Interviewer: The target is a probable Fe(2+)-trafficking protein from Acidovorax ebreus: MARTVHCIKLGKEAEGLDFAPYPGDLGKRIYDNVSKQAWADWIKHQTMLVNENRLNLADARARQYLARQMENHFFGSGADAAAGYVPPSA

The starting design is a 90-residue minibinder: SELWNYNNKITGTEDKKIMLKYFREEMIVLKRLVREALEEESKEKKEEKKEELLWFAYFFQGGFDLHFEGSPEHKNMMRQFVSLIKILEN

Co-folded model of the target and the binder:
């Protein structure tokens, strides 16, 4: 039976992932709040980031960079911005 | 690293048969490395190896799911990723 989450990227109920797709607390947050569709879109973007920046995933700094990009992508806007945050213009 | 080379091979092709071959090969390598990590006597080295392998397991799981959702191979391969992740997280 497919599970359903309120997908923070789609803004609606959608089919959730069958498993946590990333290690640690960030992976758990994604599992709880991100749909299969939104995750698939991120994976395409992540592949682009890895290739454009020639990231070596055996390097912990590269993994930290991707984790920051992923966290910002899913959670660094929208909900927190509704609490009065105004992004800088540059 | 041996696992990173497989990522380069997988992203360097659009042929699904070749891509599946590489995913199967990297799964064999991943299983071997997990076994070796679990046999590591140094707690510090064991945790270091497990952390790297866990990241790769999630990364390859995401890539495989993206490319092979709906295929006859999908359920079995995803089950193998989930099994390895559970081992590494214990």

Where do they meet?

Designer: Mostly along binder helix 3, which lies against a target loop running from Phe19 to Pro23, a helix bearing Ile43, Lys44 and Gln46, and the stretch from Leu57 to Leu66. Binder helix 1 reaches the target around Asn56, and helix 4 covers Phe19. All structures and binding outcomes here are computed, with no experiment behind them.

Interviewer: Predict the consequence of mutating binder leucine 66 to tyrosine and glutamate 69 to proline.

Designer: Probably no change in engagement. Tyr66 keeps target Lys44 but loses Ile43, and Pro69 gives up a faint contact with target Lys36. The starting design remains the incumbent, the best so far and the basis for the next trial.

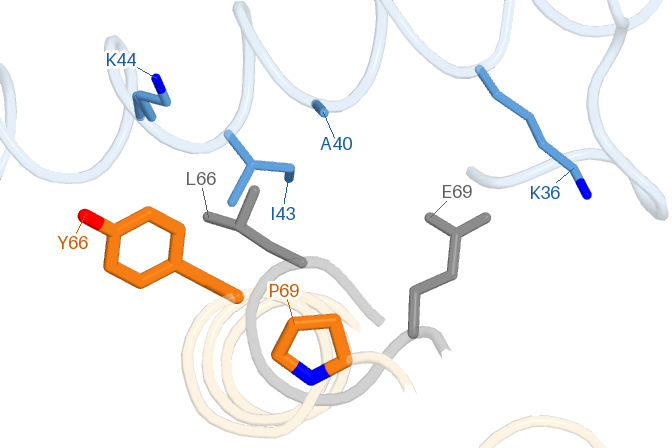
Leucine 66 to tyrosine and glutamate 69 to proline, with old side chains gray, new ones orange, and target Lys36, Ile43 and Lys44 blue. Here and below, any dashes link polar atoms that lie close in one sampled model; only those that persist from model to model count as bonds in the text.

Interviewer: Tighter or looser binding after tryptophan 4 to methionine?

Designer: Much tighter, by prediction, and this becomes the incumbent. On helix 1, Trp4 touches target Val50, Leu55, Asn56 and Leu57, while Met4 keeps only Asn56 and Leu57. Lost contacts don't explain a gain, but a slim, flexible chain may fit this loop more comfortably.

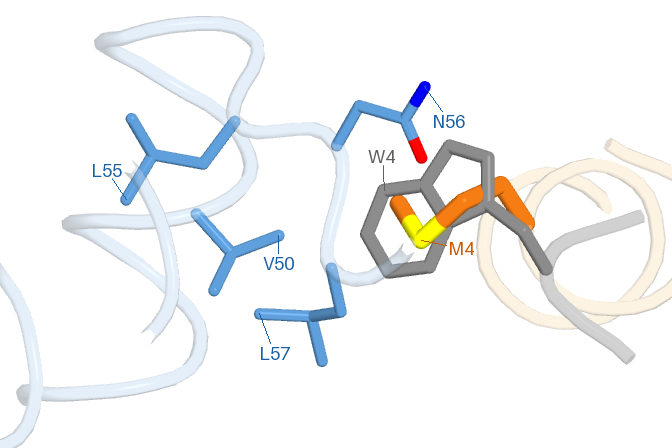
Tryptophan 4 to methionine, beside target Val50, Leu55, Asn56 and Leu57.

Interviewer: What happens with glycine 62 to valine and glycine 63 to methionine?

Designer: Predicted binding decreases. Both helix 3 glycines only graze target Ile43. Val62 now meets target Pro21 and Trp39, and Met63 rests on Ile43, but the binder shifts: Trp55, for example, trades target Leu66 and Ala67 for Leu57. The added bulk may unseat the helix.

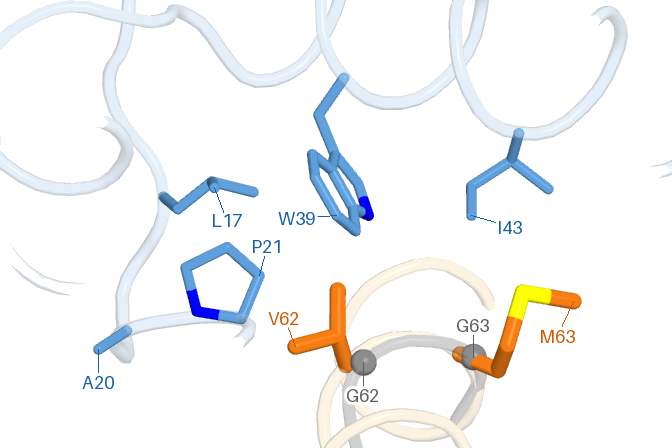
Glycine 62 to valine and glycine 63 to methionine near target Pro21, Trp39 and Ile43, with the old binder overlaid on the new pose.

Interviewer: Describe glutamine 61 to valine with leucine 66 to tryptophan.

Designer: Decline, as modelled. Val61 loses glutamine's contact with target Phe19, and Trp66 keeps target Lys44 but not Ile43. Binder Phe59 also leaves target Gln46, and gains elsewhere apparently don't compensate.

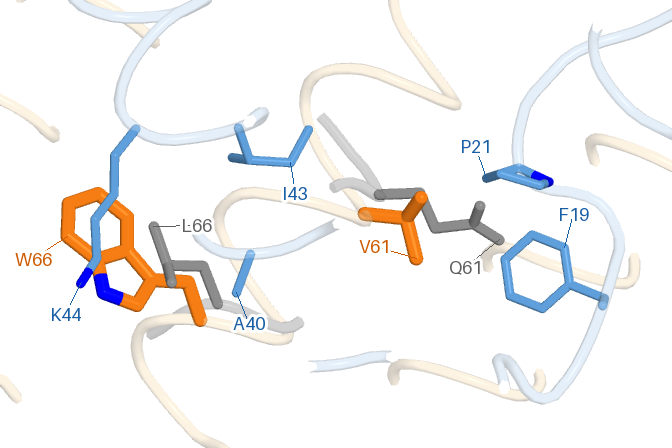
Glutamine 61 to valine and leucine 66 to tryptophan, with target Phe19, Ile43 and Lys44.

Interviewer: Predict engagement after methionine 4 to valine and glutamate 51 to arginine.

Designer: Probably far weaker, and no reliable complex emerges. Valine may be too short to replace methionine against target Asn56 and Leu57, or Arg51 may repel target Arg63, which the glutamate brushes. The trial cannot separate these possibilities.

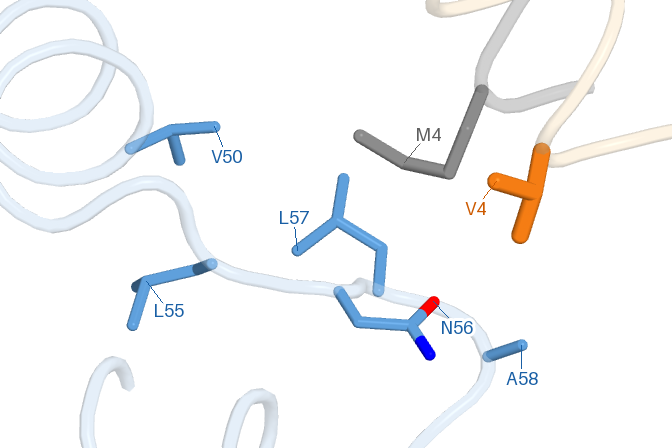
Methionine 4 to valine, near target Asn56 and Leu57.

Interviewer: Tighter or looser with methionine 4 to tyrosine?

Designer: Looser, in the prediction. Tyr4 hydrogen-bonds to the backbone of target Arg54 and touches Leu55 and Asn56, but loses Leu57. As with tryptophan, a rigid ring seems to suit this spot less well than methionine.

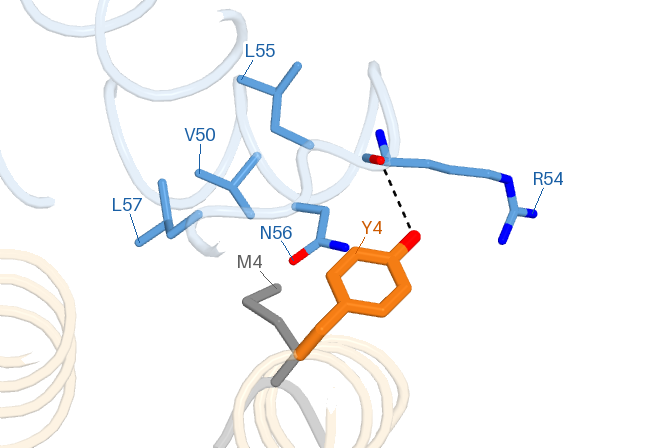
Methionine 4 to tyrosine, beside target Arg54 through Leu57.

Interviewer: Suppose we introduce methionine 4 to leucine and glutamate 69 to proline. What happens?

Designer: Computed binding decreases. Leu4 holds target Asn56 without reaching Leu57, and Pro69 removes a salt bridge that the incumbent's loop makes with target Lys36. Either loss could matter, and Met4 stays.

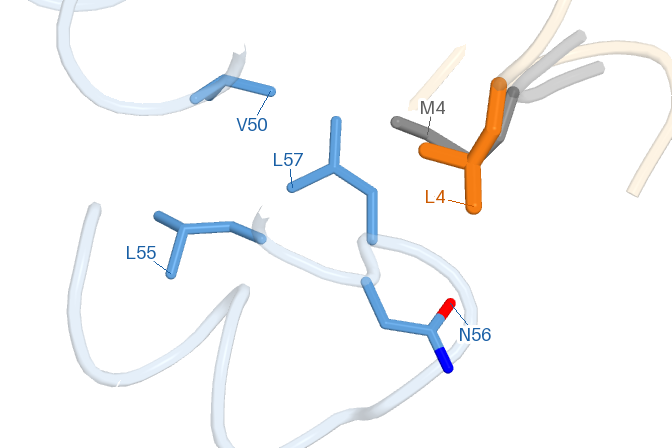
Methionine 4 to leucine, with target Asn56 and Leu57.

Interviewer: A verdict on tryptophan 55 to methionine with leucine 66 to tryptophan?

Designer: Decline, predicted to be large, with no trustworthy placement of the binder. Trp55 on helix 3 nestles among target Tyr22, Arg63, Leu66 and Ala67. The earlier Trp66 variant still docks, so suspicion falls on losing the ring at 55, though this pair doesn't isolate it.

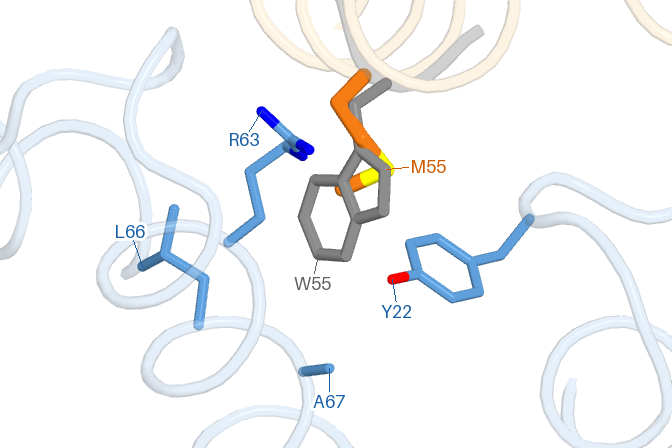
Tryptophan 55 to methionine, among target Tyr22, Arg63, Leu66 and Ala67.

Interviewer: What does phenylalanine 56 to aspartate mean for engagement?

Designer: Probably much weaker engagement, with no convincing bound arrangement. Phe56 covers target Leu57 and Ala58. A short, charged side chain would cover these nonpolar residues poorly and be costly to take out of water.

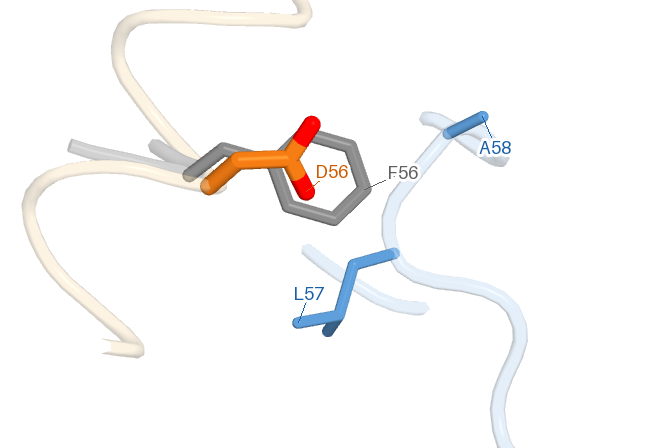
Phenylalanine 56 to aspartate, beside target Leu57 and Ala58.

Interviewer: Tighter or looser after tryptophan 55 to aspartate?

Designer: Far looser, as computed, and the binder finds no dependable position. Target Arg63 offers an opposite charge nearby, but that apparently cannot replace a broad ring lying against it and target Tyr22 and Leu66.

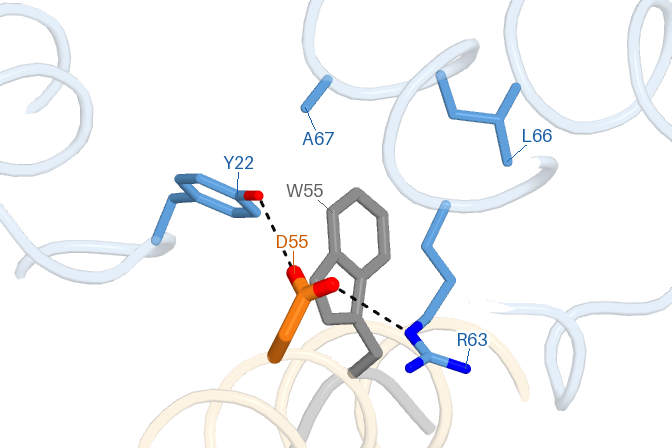
Tryptophan 55 to aspartate, with target Tyr22, Arg63 and Leu66.

Interviewer: What happens with glutamine 61 to methionine and glycine 63 to leucine?

Designer: Predicted binding increases greatly, and both mutations enter the incumbent. The contacts explain little. Met61 lacks glutamine's steady hold on target Phe19, and Leu63 only skims target Ile43, as glycine does, and Thr47. Binder Thr11 does gain a hydrogen bond to target Asn51. Leucine also favors helices more than glycine does and may steady helix 3, but neither mutation can be credited alone.

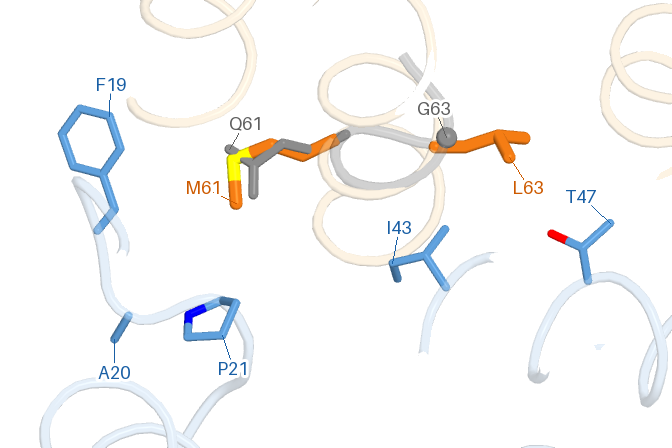
Glutamine 61 to methionine and glycine 63 to leucine, near target Phe19, Ile43 and Thr47.

Interviewer: What is the effect of tyrosine 58 to phenylalanine?

Designer: None, by prediction. Both rings lie against target Pro21, Tyr22 and Pro23, which suggests the hydroxyl adds little. The incumbent keeps Tyr58.

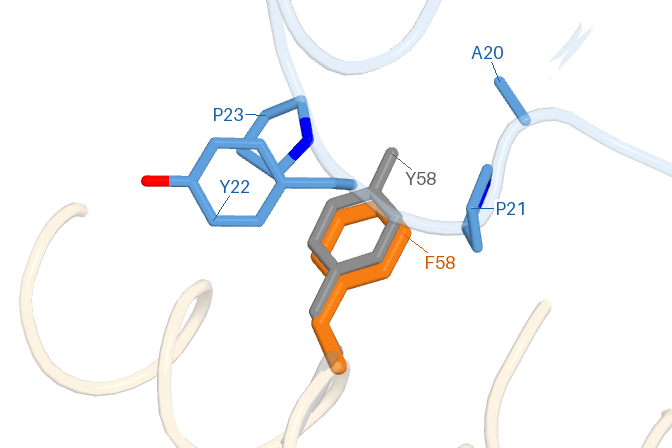
Tyrosine 58 to phenylalanine, beside target Pro21, Tyr22 and Pro23.

Interviewer: Predict the consequence of tryptophan 55 to glutamate with tyrosine 58 to threonine.

Designer: Probably far weaker engagement, with no credible complex to inspect. The pair removes one ring from target Tyr22, Arg63 and Leu66 and another from the target's Pro21 to Pro23 loop. Smaller, polar replacements presumably leave those surfaces uncovered.

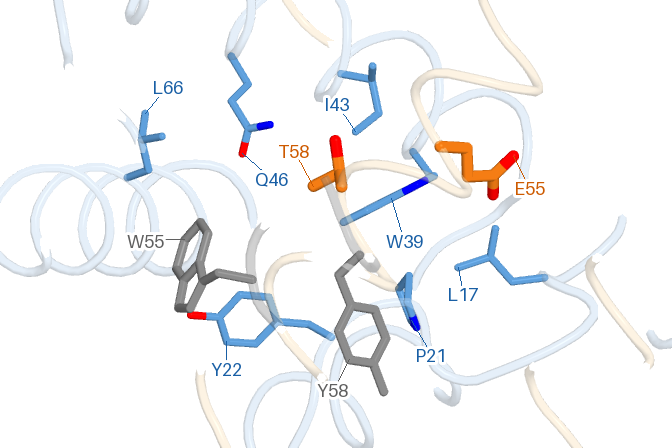
Tryptophan 55 to glutamate and tyrosine 58 to threonine, with target Pro21, Tyr22 and Leu66.

Interviewer: Tighter or looser after tryptophan 55 to phenylalanine?

Designer: Tighter, as modelled, so Phe55 is carried forward. It preserves the contacts with target Tyr22, Arg63 and Leu66 and adds Leu57. Given the methionine, aspartate and glutamate variants, this site seems to want an aromatic ring, with the smaller one fitting better.

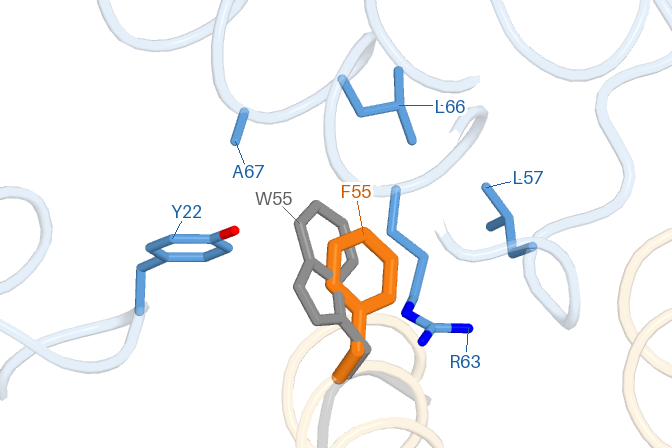
Tryptophan 55 to phenylalanine, among target Tyr22, Leu57, Arg63 and Leu66.

Interviewer: Take glycine 62 to asparagine and valine 82 to leucine. What happens to binding?

Designer: It is predicted to increase, giving a new incumbent. Where glycine hardly reaches target Ile43, Asn62 sits against Ile43 and Trp39 and hydrogen-bonds to Trp39 and the Pro21 backbone. Its amide can both donate and accept hydrogen bonds, which the earlier valine side chain cannot. On helix 4, the longer Leu82 reaches target Phe19, which Val82 doesn't steadily touch at this stage. Both mutations may contribute.

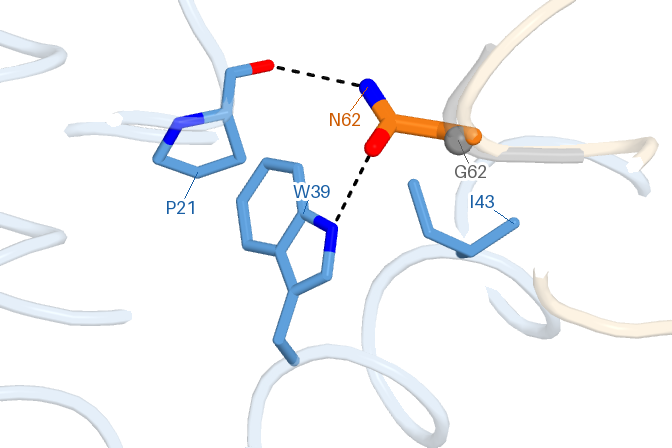
Glycine 62 to asparagine, beside target Pro21, Trp39 and Ile43.

Interviewer: A verdict on the effect of phenylalanine 56 to methionine with glutamate 69 to tyrosine?

Designer: None is expected, and the incumbent stands. Met56 keeps target Leu57 but loses Ala58, while Tyr69 turns a glancing contact with target Lys36 into a hydrogen bond. The effects may cancel, or both may be small.

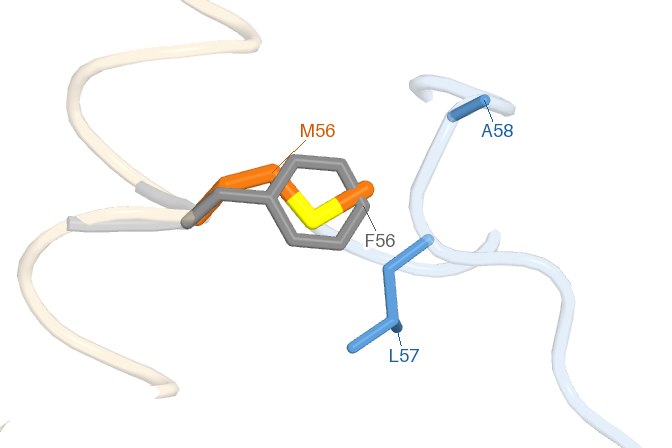
Phenylalanine 56 to methionine, with target Leu57 and Ala58.

Interviewer: Predict engagement after phenylalanine 59 to tyrosine and leucine 82 to lysine.

Designer: Probably unchanged, so neither is kept. Tyr59 retains target Gln46 and Leu57 but drops Val50. Lys82 still rests on target Phe19, plausibly using its hydrocarbon stem much as leucine does.

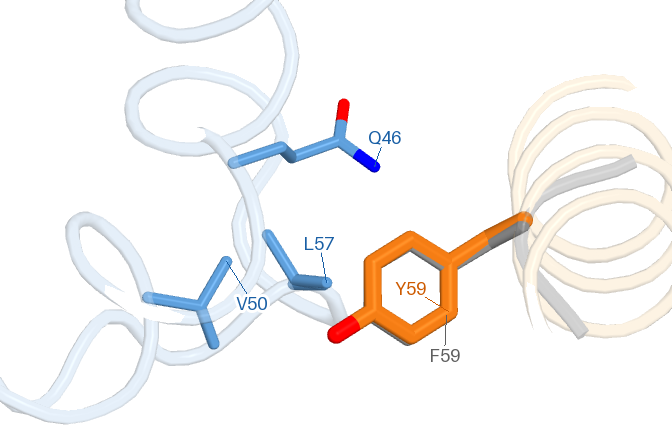
Phenylalanine 59 to tyrosine, near target Gln46, Val50 and Leu57.

Interviewer: Tighter or looser after tyrosine 58 to leucine?

Designer: Looser, by prediction. Leu58 keeps target Pro23 but loses Pro21 and Tyr22, and binder Leu82 comes off target Phe19. Aromatic faces stack well on prolines, which may be why phenylalanine can stand in here while leucine falls short.

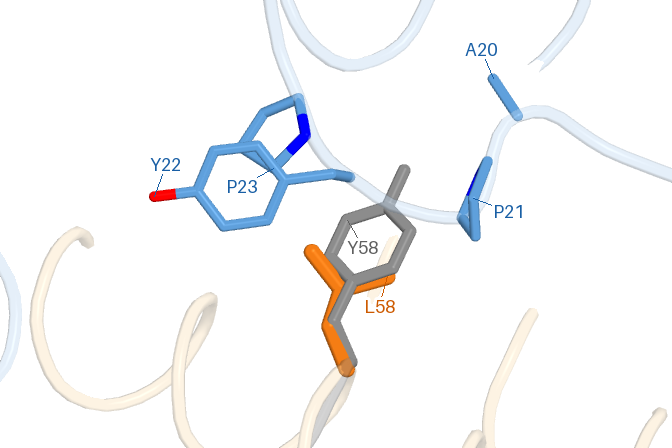
Tyrosine 58 to leucine, beside target Pro21, Tyr22 and Pro23.

Interviewer: Which design ranks best overall?

Designer: The one carrying Met4, Phe55, Met61, Asn62, Leu63 and Leu82. Its interface is confidently modelled, and its predicted binding is far better than the starting design's. Its sequence is: SELMNYNNKITGTEDKKIMLKYFREEMIVLKRLVREALEEESKEKKEEKKEELLFFAYFFMNLFDLHFEGSPEHKNMMRQFLSLIKILEN

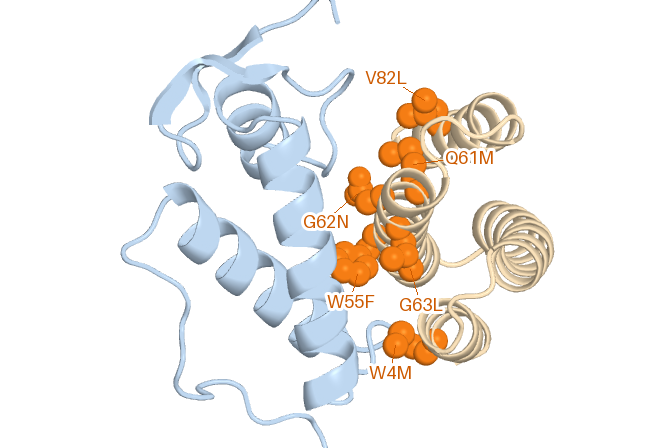
The whole final complex, with the target pale blue, the binder pale orange, and side chains that differ from the start as orange spheres.

Interviewer: What does this target want from a binder?

Designer: The predictions favor an aromatic core on binder helix 3: Phe55 against target Tyr22, Leu57 and Arg63, tyrosine or phenylalanine at 58 over the target's prolines, and Phe56 and Phe59 around target Leu57. Methionine at 56 and tyrosine at 59 appear tolerable, though each is seen only alongside another mutation.

Around that core, they favor a flexible methionine at 4, also on target Leu57, with binder Asn7 and Thr11 hydrogen-bonding to target Asn51 and binder Leu66 lying on target Ala40, Ile43 and Lys44. Met61 with Leu63, and Asn62 with Leu82, are favored as pairs. In the final model, Asn62 supplies hydrogen bonds to target Pro21 and Trp39, while Met61, Met78 and Leu82 gather around target Phe19.

They argue against acidic residues at 55 or 56, losing the ring at 55 or 58, bulky aromatics at 4, and valine at 62 combined with methionine at 63.